# Swaps in a minibinder against Haliotis brevican core protein-like

The target was brevican core protein-like from Haliotis, possibly a single domain of it.

Target sequence: MASCTLITTVTGLMFTNMKHQLNCPTTVVDASLYGCFELCWRDRQCLSFFARESPQKCCLAPSRYLEGDLVGQPGINYFWLYPDYCHPDTGYTLSRQTDLCYRLYTEQKSWDTANQKCKADGGSLIKLNTPRKINHIKDVITSSSVYNSIGGFAIGGILSGQWAWSDGSEITHDDWDDGQPVPDVSKTRVVMAMTSGYKWKSAEPVESGGYICELPFVSLNPYV

Starting minibinder: SEEAVEEQVLISFGRALREYRRHRVDRRGLFSSVEFESDGRVYILQIQIRPEGGRPTLDAVLEVDGRERRYSYDSREIREVEREARRLEQ

The predicted pose of the binder on its target:
């Protein structure tokens, strides 16, 4: 495809003849199916929408609803949106606000073993290279009684000459706790630590804890 | 070129159909929006696959510079579309 360059592919998984049990929990707008998609994808907080073709109506939603939230309704279809890098079958969470596709694991593993698990998923330990990504993940952890009881989460930072992400890029935005990273040659990994509200600390590779994987954002055009 | 654009359209149909078939549990429909560039022009291809009780239909709209081209295939025609898409991907 030397003459065509893919820019974006977004999929909507369709739930035929379904509406929200509370009708539209947000705002109904006038739009065709195609217009609904464009409105939803343009809005980084939108993950799903309901669409009726006659009359043309659209209800955008910030979350993906499940069977308990839906009821049958001929003429209304429901769509979960996902980009090709974050397929719903992976069990990973899509954050469109941060362009992250990630999964938190509470299973205890060393940093190196955790990274191998992420690679088996098709990704790596998460790269939190912007304040928006850092804050989003901290909010996810601290707002969950399951996650906020975990002493730490390994992320993809490693010391090899300098602190860098596992893809080799330099860590330029960080969230180190006061006094971190410590000047200790044995502490060459990054962990988000509960004791500091999930700010970063340096840790030994063998230290066990939870971990966070991400799937890469990549173009999947096989002809370019 | 026009040929390259039509090839990308058919490839995109094939990819959408493969994704539709991957959902083996619920026979759900699928919507796909593909944005691509050719010769400095941006194309938006929007595809809807309706399951129709196991005899799917595919409808699509290709938009460029405010103009539209529409596609519509029944379940029999979809088999030919899949065959041609596989050929083009090789």
């Amino acid at each position: 495809m030397a003459s065509c360059t893919l820019i974006t592919t977004v999929t909507g998984l369709m739930f035929t003849n379904m509406k929200h049990q509370l009708n539209c929990p947000t705002t109904v707008v006038d739009a065709s199916l195609y217009g609904c998609f464009e409105l939803c994808w343009r809005d980084r907080q939108c993950l799903s929408f309901f669409a009726r073709e006659s009359p043309q109506k659209c209800c955008l939603a910030p979350s993906r609803y499940l069977e308990g939230d839906l009821v049958g309704q001929p003429g209304i279809n429901y769509f979960w949106l996902y980009p090709d890098y974050c397929h719903p079958d992976t069990g990973y969470t899509l954050s469109r606000q941060t362009d992250l596709c990630y999964r938190l694991y509470t299973e205890q593993k060393s940093w190196d073993t955790a990274n191998q698990k992420c690679k088996a998923d098709g990704g790596s330990l998460i790269k939190l290279n912007t304040p928006r990504k850092i804050n989003h993940i901290k909010d996810v952890i601290t707002s969950s009684s399951v996650y906020n009881s975990i002493g730490g989460f390994a992320i993809g930072g490693i010391l090899s000459g300098q602190w860098a992400w596992s893809d080799g890029s330099e860590i330029t935005h960080d969230d180190w706790d006061d006094g971190q990273p410590v000047p200790d040659v044995s502490k060459t990994r990054v962990v988000m630590a509960m004791t500091s509200g999930y700010k970063w600390k340096s840790a030994e590779p063998v230290e066990s804890g939870g971990y966070i994987c991400e799937l890469p954002f990549v173009s999947l055009n096989p002809y370019v | 070129s026009e040929e390259a654009v039509e090839e990308q359209v058919l490839i995109s149909f094939g990819r959408a159909l493969r994704e539709y078939r991957r959902h083996r549990v619920d026979r759900r429909g699928l919507f796909s929006s593909v944005e691509f560039e050719s010769d400095g022009r941006v194309y938006i291809l929007q595809i809807q696959i309706r399951p129709e009780g196991g005899r799917p239909t595919l409808d699509a709209v290709l938009e460029v510079d405010g103009r539209e081209r529409r596609y519509s295939y029944d379940s029999r025609e979809i088999r030919e579309v899949e065959r041609e898409a596989r050929r083009l991907e090789q």

Structures and outcomes were computed, not measured, and every verdict on binding came from a predicted interface score.

## Trial 1: p.Gln8Glu + p.Val61Leu

Binder Gln8, in the first helix, lay against target Cys4, and Val61, in the third strand, met target Tyr34. Swapping both left the score about level, so the starting design remained the parent sequence, the running best on which each trial was built. Glu8 kept its contact while Leu61 lost steady touch with the target, suggesting that the Val61 contact was dispensable.

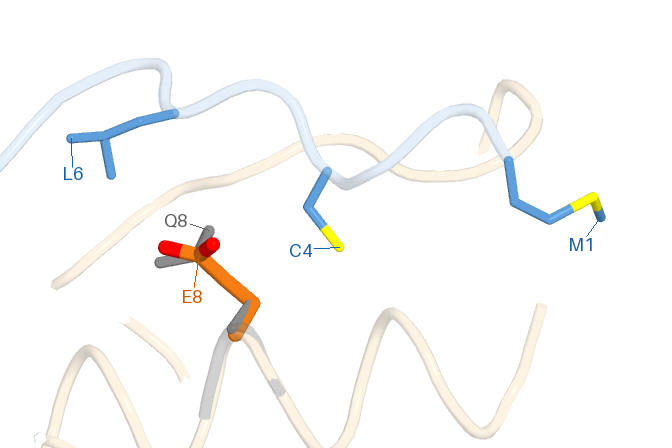
The p.Gln8Glu swap near target Cys4 and Leu6, with the old side chain gray, the new one orange and target residues blue. Throughout, dashed lines are the polar contacts of just the one model drawn; the text goes by what most predictions agree on, which may be fewer bonds.

## Trial 2: p.Arg22Leu + p.Phe31Tyr

In the binder's first helix, Arg22 grazed target His87. Phe31, in its first strand, made a backbone hydrogen bond with target Gly12 and sat among target Leu33, Tyr34, Phe37 and Phe79. This pair was far inferior by the score. The complex could not be modelled reliably, leaving no contacts to interpret. A tyrosine hydroxyl may have been hard to accommodate in that hydrophobic pocket, although neither swap was tested alone.

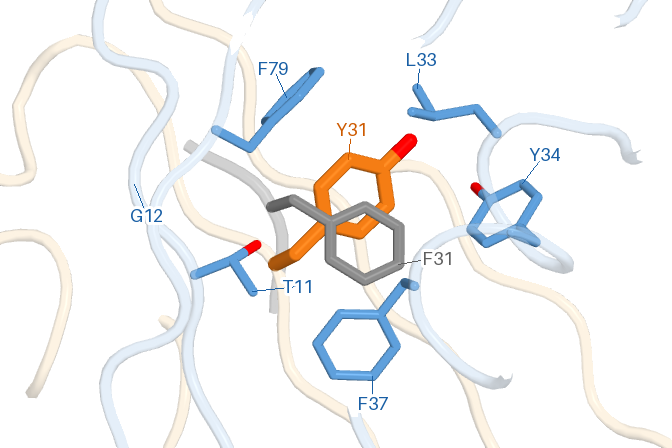
The p.Phe31Tyr swap among target Leu33, Tyr34, Phe37 and Phe79.

## Trial 3: p.Phe31Leu + p.Gln48Leu

Binder Phe31 occupied that same pocket, and Gln48, in the second strand, touched target Met14 and Leu33. The double leucine variant was superior by the score and became the parent sequence. Leu31 retained the backbone bond and the target's three aromatic neighbors, Leu48 rested on target Leu33, and binder Pro51 reached target Thr16. Two compact nonpolar side chains plausibly suited this greasy surface, but their contributions could not be separated.

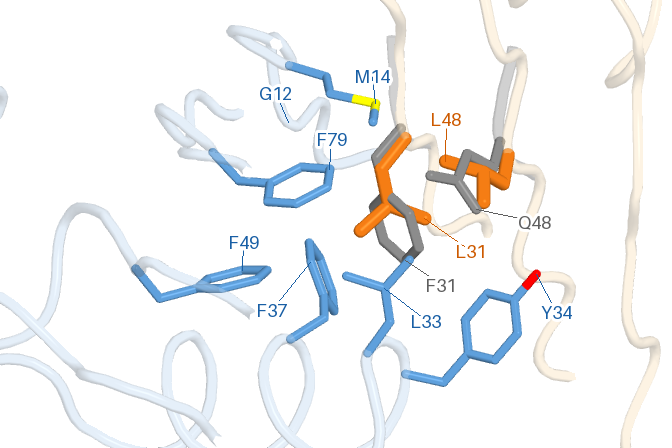
The p.Phe31Leu + p.Gln48Leu swaps with target Met14, Leu33, Tyr34, Phe37 and Phe79.

## Trial 4: p.Glu35Leu + p.Asp39Pro

Glu35, in the binder's first strand, paired its backbone with target Ile7 and Thr8 and also hydrogen-bonded to Thr8. Binder loop residue Asp39 skimmed target Ser3. The score hardly moved, and the parent sequence stayed. Leu35 preserved the pairing and reached target Leu220 and Pro222, while Pro39 met target Ala2. Losses elsewhere, including binder Phe36 against target Leu6, may have offset these additions.

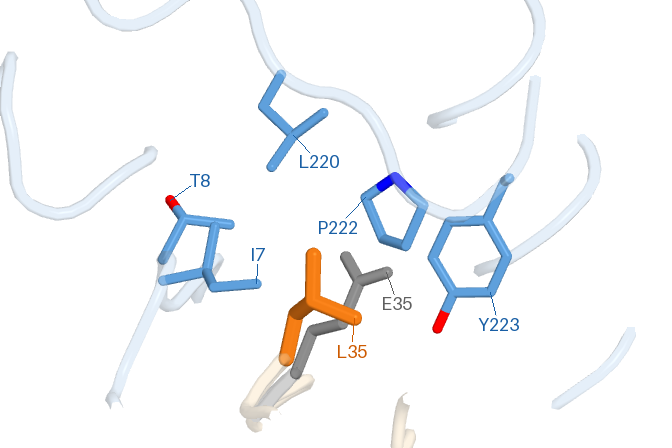
The p.Glu35Leu swap beside target Ile7, Thr8, Leu220 and Pro222.

## Trial 5: p.Arg28Pro + p.Glu35Arg

Binder Arg28, early in the first strand, leaned on target Phe15 and formed a salt bridge with target Glu67; binder Glu35 ran alongside target Ile7 and Thr8. By the score, the variant was inferior and was dropped. Pro28 touched target Leu13 instead, and Arg35 formed a salt bridge with target Glu38. Binder Arg27 lost its backbone hydrogen bond to target Thr16, so proline may have distorted this end of the strand, though Arg35 could also have contributed.

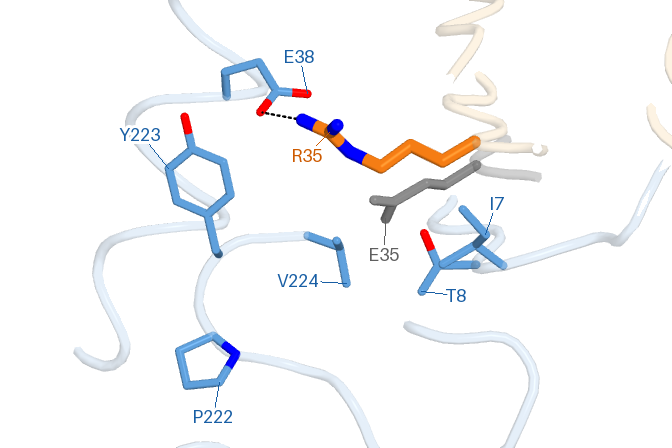
The p.Glu35Arg swap with target Ile7, Thr8 and Glu38.

## Trial 6: p.Arg22Tyr + p.Glu37Leu

In the parent sequence, Arg22 formed a salt bridge with target Asp89, and first-strand Glu37 paired with the backbone of target Thr5. The result was essentially a tie, and neither swap was kept. Tyr22 hydrogen-bonded to target Asp89 and lay against target His87, perhaps compensating for the salt bridge. Leu37 retained the backbone bond, which needs no particular side chain.

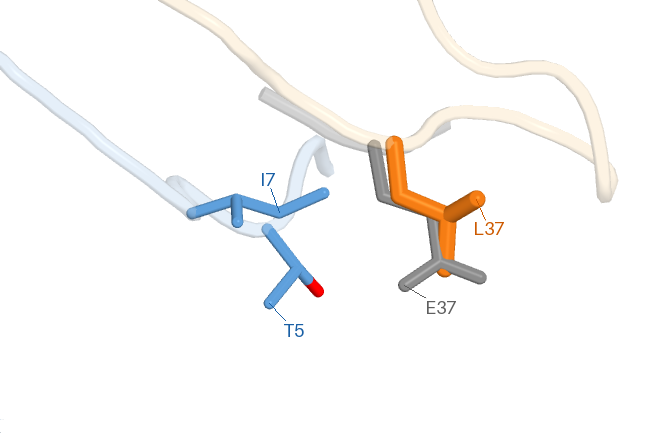
The p.Glu37Leu swap next to target Thr5 and Ile7.

## Trial 7: p.Leu48His + p.Asp59Glu

Binder Leu48 contacted target Leu33, while third-strand Asp59 only brushed target Tyr34. These swaps proved inferior by the score and were discarded. His48 touched both target residues and Glu59 stayed peripheral, but binder Arg27 and Pro51 lost hold of target Thr16. A polar imidazole probably suited the hydrophobic patch less well than leucine, although that change was not isolated.

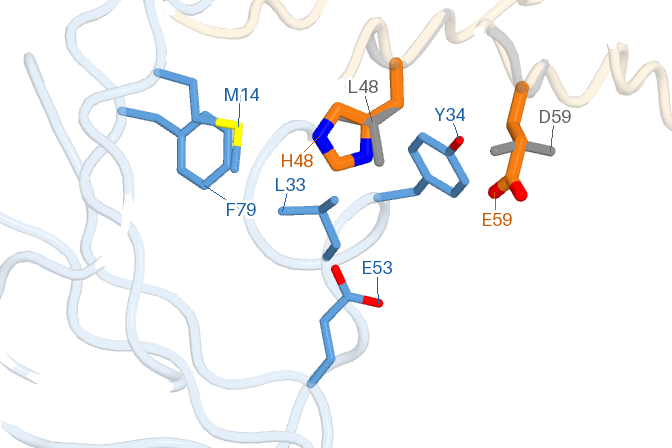
The p.Leu48His + p.Asp59Glu swaps near target Leu33 and Tyr34.

## Trial 8: p.Ser1Gly + p.Val42His

Neither the binder's terminal Ser1 nor its second-strand Val42 had a lasting target contact. The variant scored about the same as the parent sequence, which was retained. Gly1 remained free of the target and His42 only grazed target Ile7, consistent with both lying outside the core interface.

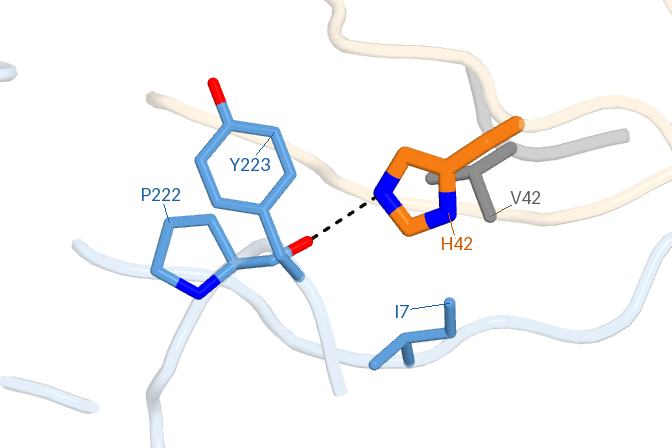
The p.Val42His swap near target Ile7, Pro222 and Tyr223.

## Trial 9: p.Ser33Arg + p.Glu35Ala

Binder Ser33, midway along the first strand, paired with the backbone of target Val10 and touched target Phe37. Binder Glu35 adjoined target Ile7 and Thr8. Superior by the score, this variant took over as the parent sequence.

Both positions kept their backbone bonds. Arg33 stretched across target Phe37 and Trp41 and formed a salt bridge with target Glu38, despite the nearby positive charge of target Arg42. Ala35 met target Val224, and binder Gln46 gained a hydrogen bond to the backbone of target Tyr34. Arginine likely suited this site because its long side chain can cover aromatic rings while pairing with an acid. Removing Glu35 may also have eased repulsion from target Glu38.

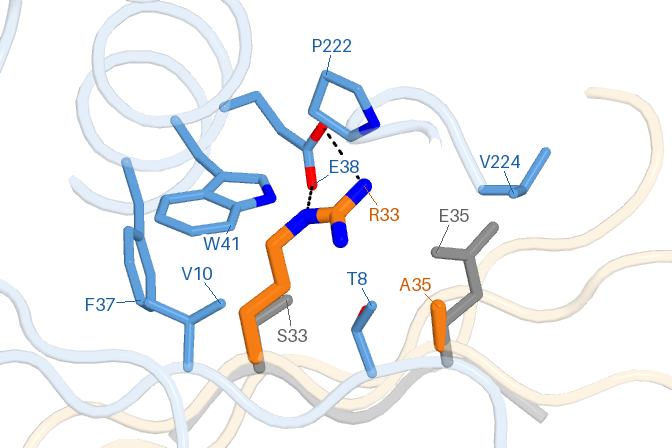
The p.Ser33Arg + p.Glu35Ala swaps with target Phe37, Glu38, Trp41 and Val224.

## Trial 10: p.Leu30Ala + p.Ala35Leu

On the binder's first strand, Leu30 covered target Thr11 and Ala35 touched target Val224. The score placed the variant as inferior, so the parent sequence stood. Ala30 made only glancing contacts, Leu35 reached target Ile7 and Pro222, and binder Glu19 and His23 lost interactions with target Tyr82. Because Leu35 had been tolerated in trial 4, trimming Leu30 seemed the likelier cause, though the background differed.

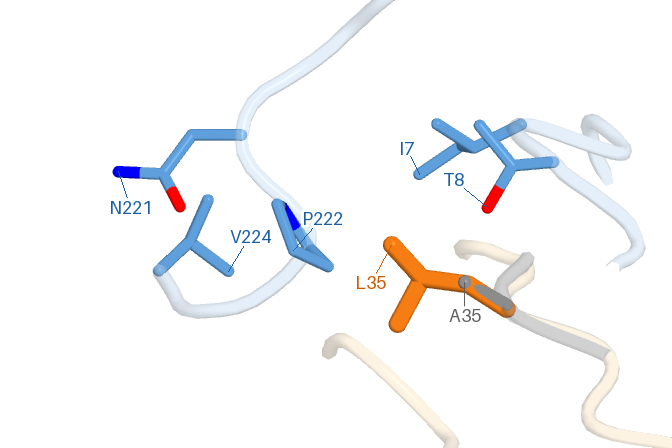
The p.Ala35Leu swap beside target Ile7, Thr8, Pro222 and Val224.

## Trial 11: p.Arg50Tyr + p.Ala60Ile

Arg50, in the binder's second strand, formed a salt bridge with target Glu53, and third-strand Ala60 lay at the edge of target Tyr34. The pair came out inferior by the score and was not kept. Neither new residue held a steady target contact, and binder Leu48 slipped off target Leu33. The lost charge pair, or added bulk at binder position 60, could have been responsible.

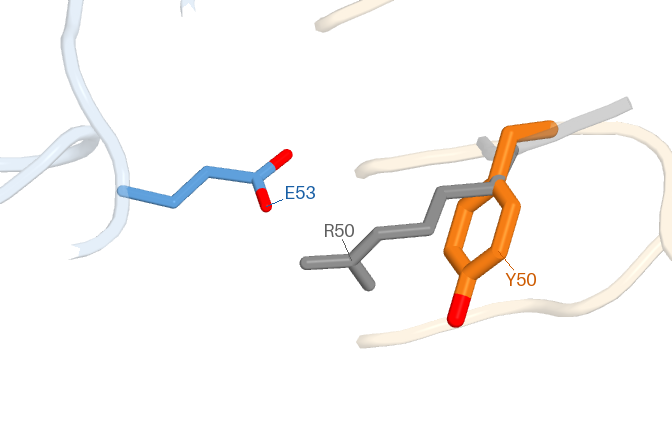
The p.Arg50Tyr swap with target Glu53.

## Trial 12: p.Glu37Thr + p.Gln46Met

Binder Glu37 paired with target Thr5. Second-strand Gln46 lay against target Tyr34 and Phe37, hydrogen-bonding to the Tyr34 backbone and to target Glu38. No clear change in score followed, and the parent sequence stayed. Thr37 added a contact with target Ile7, while Met46 kept the aromatic neighbors without the hydrogen bonds. Nonpolar contact may have made up for those bonds.

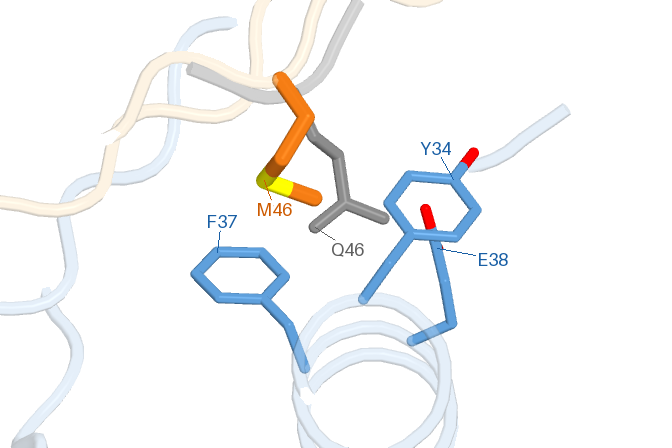
The p.Gln46Met swap against target Tyr34, Phe37 and Glu38.

## Trial 13: p.Ala35Glu + p.Gln46His

Binder Ala35 touched target Val224, and binder Gln46 engaged target Tyr34, Phe37 and Glu38. The variant was on a par with the parent sequence and did not replace it. Glu35 returned to target Ile7, and His46 maintained a hydrogen bond to target Glu38. Tolerance of the restored glutamate hinted that Arg33 had mattered more than Ala35 in trial 9, although His46 clouded the comparison.

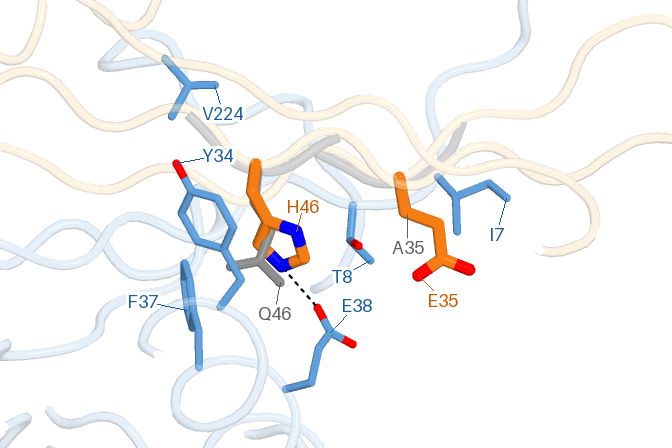
The p.Ala35Glu + p.Gln46His swaps with target Ile7, Thr8, Tyr34 and Glu38.

## Trial 14: p.Arg28Phe + p.Gln46His

Binder Arg28 rested on target Leu13 and Phe15, while binder Gln46 faced the target helix carrying Tyr34 and Glu38. Neither superior nor inferior by the score, the pair was set aside. Phe28 covered the same residues as arginine, and His46 again bonded to target Glu38. Binder position 28 apparently did not require a charge.

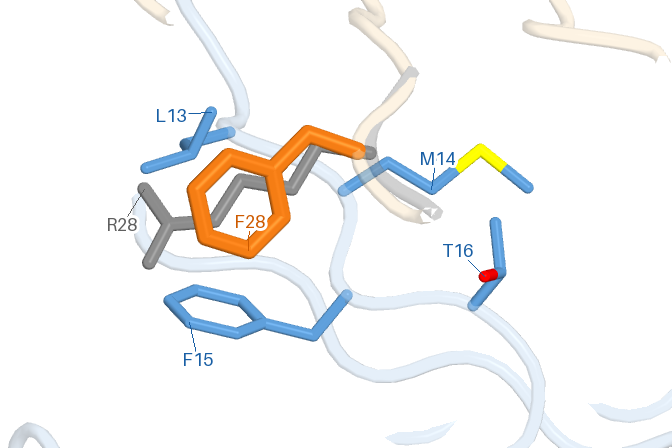
The p.Arg28Phe swap near target Leu13 and Phe15.

## Trial 15: p.Arg27Lys + p.Gly29Ala

Binder loop residue Arg27 lightly touched target Thr16, and first-strand Gly29 paired with the backbone of target Met14. The score was little changed, leaving the parent sequence in place. Lys27 had no stable contact, whereas Ala29 kept the pairing and nestled against Met14. There seemed to be room for a methyl group, although binder Arg33 and Gln46 each lost an interaction with target Glu38.

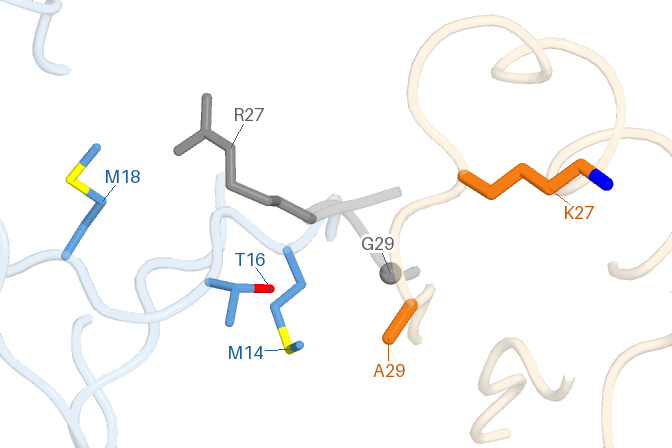
The p.Arg27Lys + p.Gly29Ala swaps near target Met14, Thr16 and Met18.

## Trial 16: p.Gly29Gln + p.Ala35Asn

Binder Gly29 and Ala35 both made backbone bonds, the former with target Met14 and the latter with target Ile7 and Thr8. By the score, the variant was inferior by a wide margin and was rejected. The backbone bonds survived, with Gln29 against target Met14 and Asn35 against target Ile7. The interactions lost at target Glu38 matched those in trial 15, so the contacts did not explain the drop. Crowding by the larger Gln29 was one possibility.

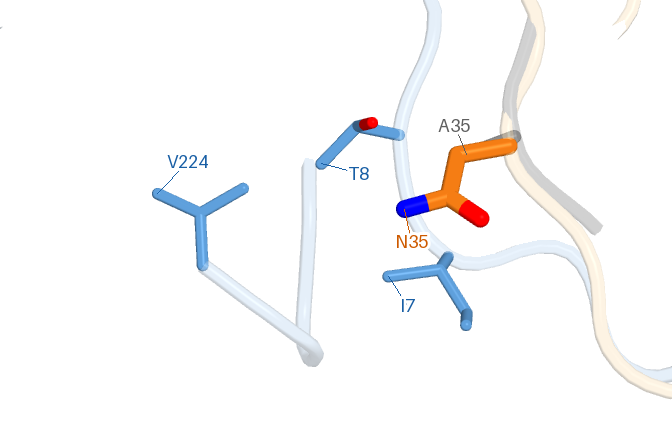
The p.Ala35Asn swap beside target Ile7, Thr8 and Val224.

## The final design: p.Phe31Leu + p.Ser33Arg + p.Glu35Ala + p.Gln48Leu

The best design carried the swaps from trials 3 and 9. It was far superior to the start by the score, and its interface was predicted with confidence.

Final sequence: SEEAVEEQVLISFGRALREYRRHRVDRRGLLSRVAFESDGRVYILQILIRPEGGRPTLDAVLEVDGRERRYSYDSREIREVEREARRLEQ

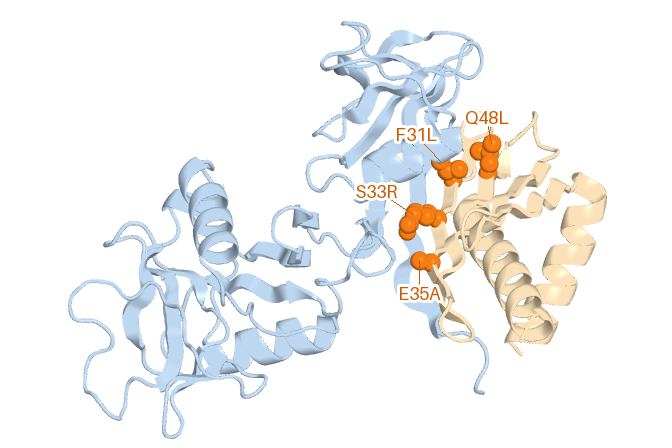
The final complex, with the target pale blue, the binder pale orange and side chains that differ from the start as orange spheres.

## What this target wanted from a binder

The predictions favored a binder strand paired with the target backbone from Thr5 to Met14, through binder positions 29, 31, 33, 35 and 37. On that frame they preferred leucines at 31 and 48, introduced together, for the hydrophobic patch around target Leu33 and Tyr34. They also favored Arg33, introduced with Ala35, against target Phe37, Glu38 and Trp41. Binder Leu30 and the Arg50 salt bridge appeared worth preserving, as did a small residue at 29. Positions 37 and 46 accepted several side chains, and 28 accepted arginine or phenylalanine.

The predictions disfavored variants with tyrosine at 31 or glutamine at 29 most strongly, followed by those with proline at 28, alanine at 30, histidine at 48 or tyrosine at 50. Each came with a second swap, so these cautions remained inferences.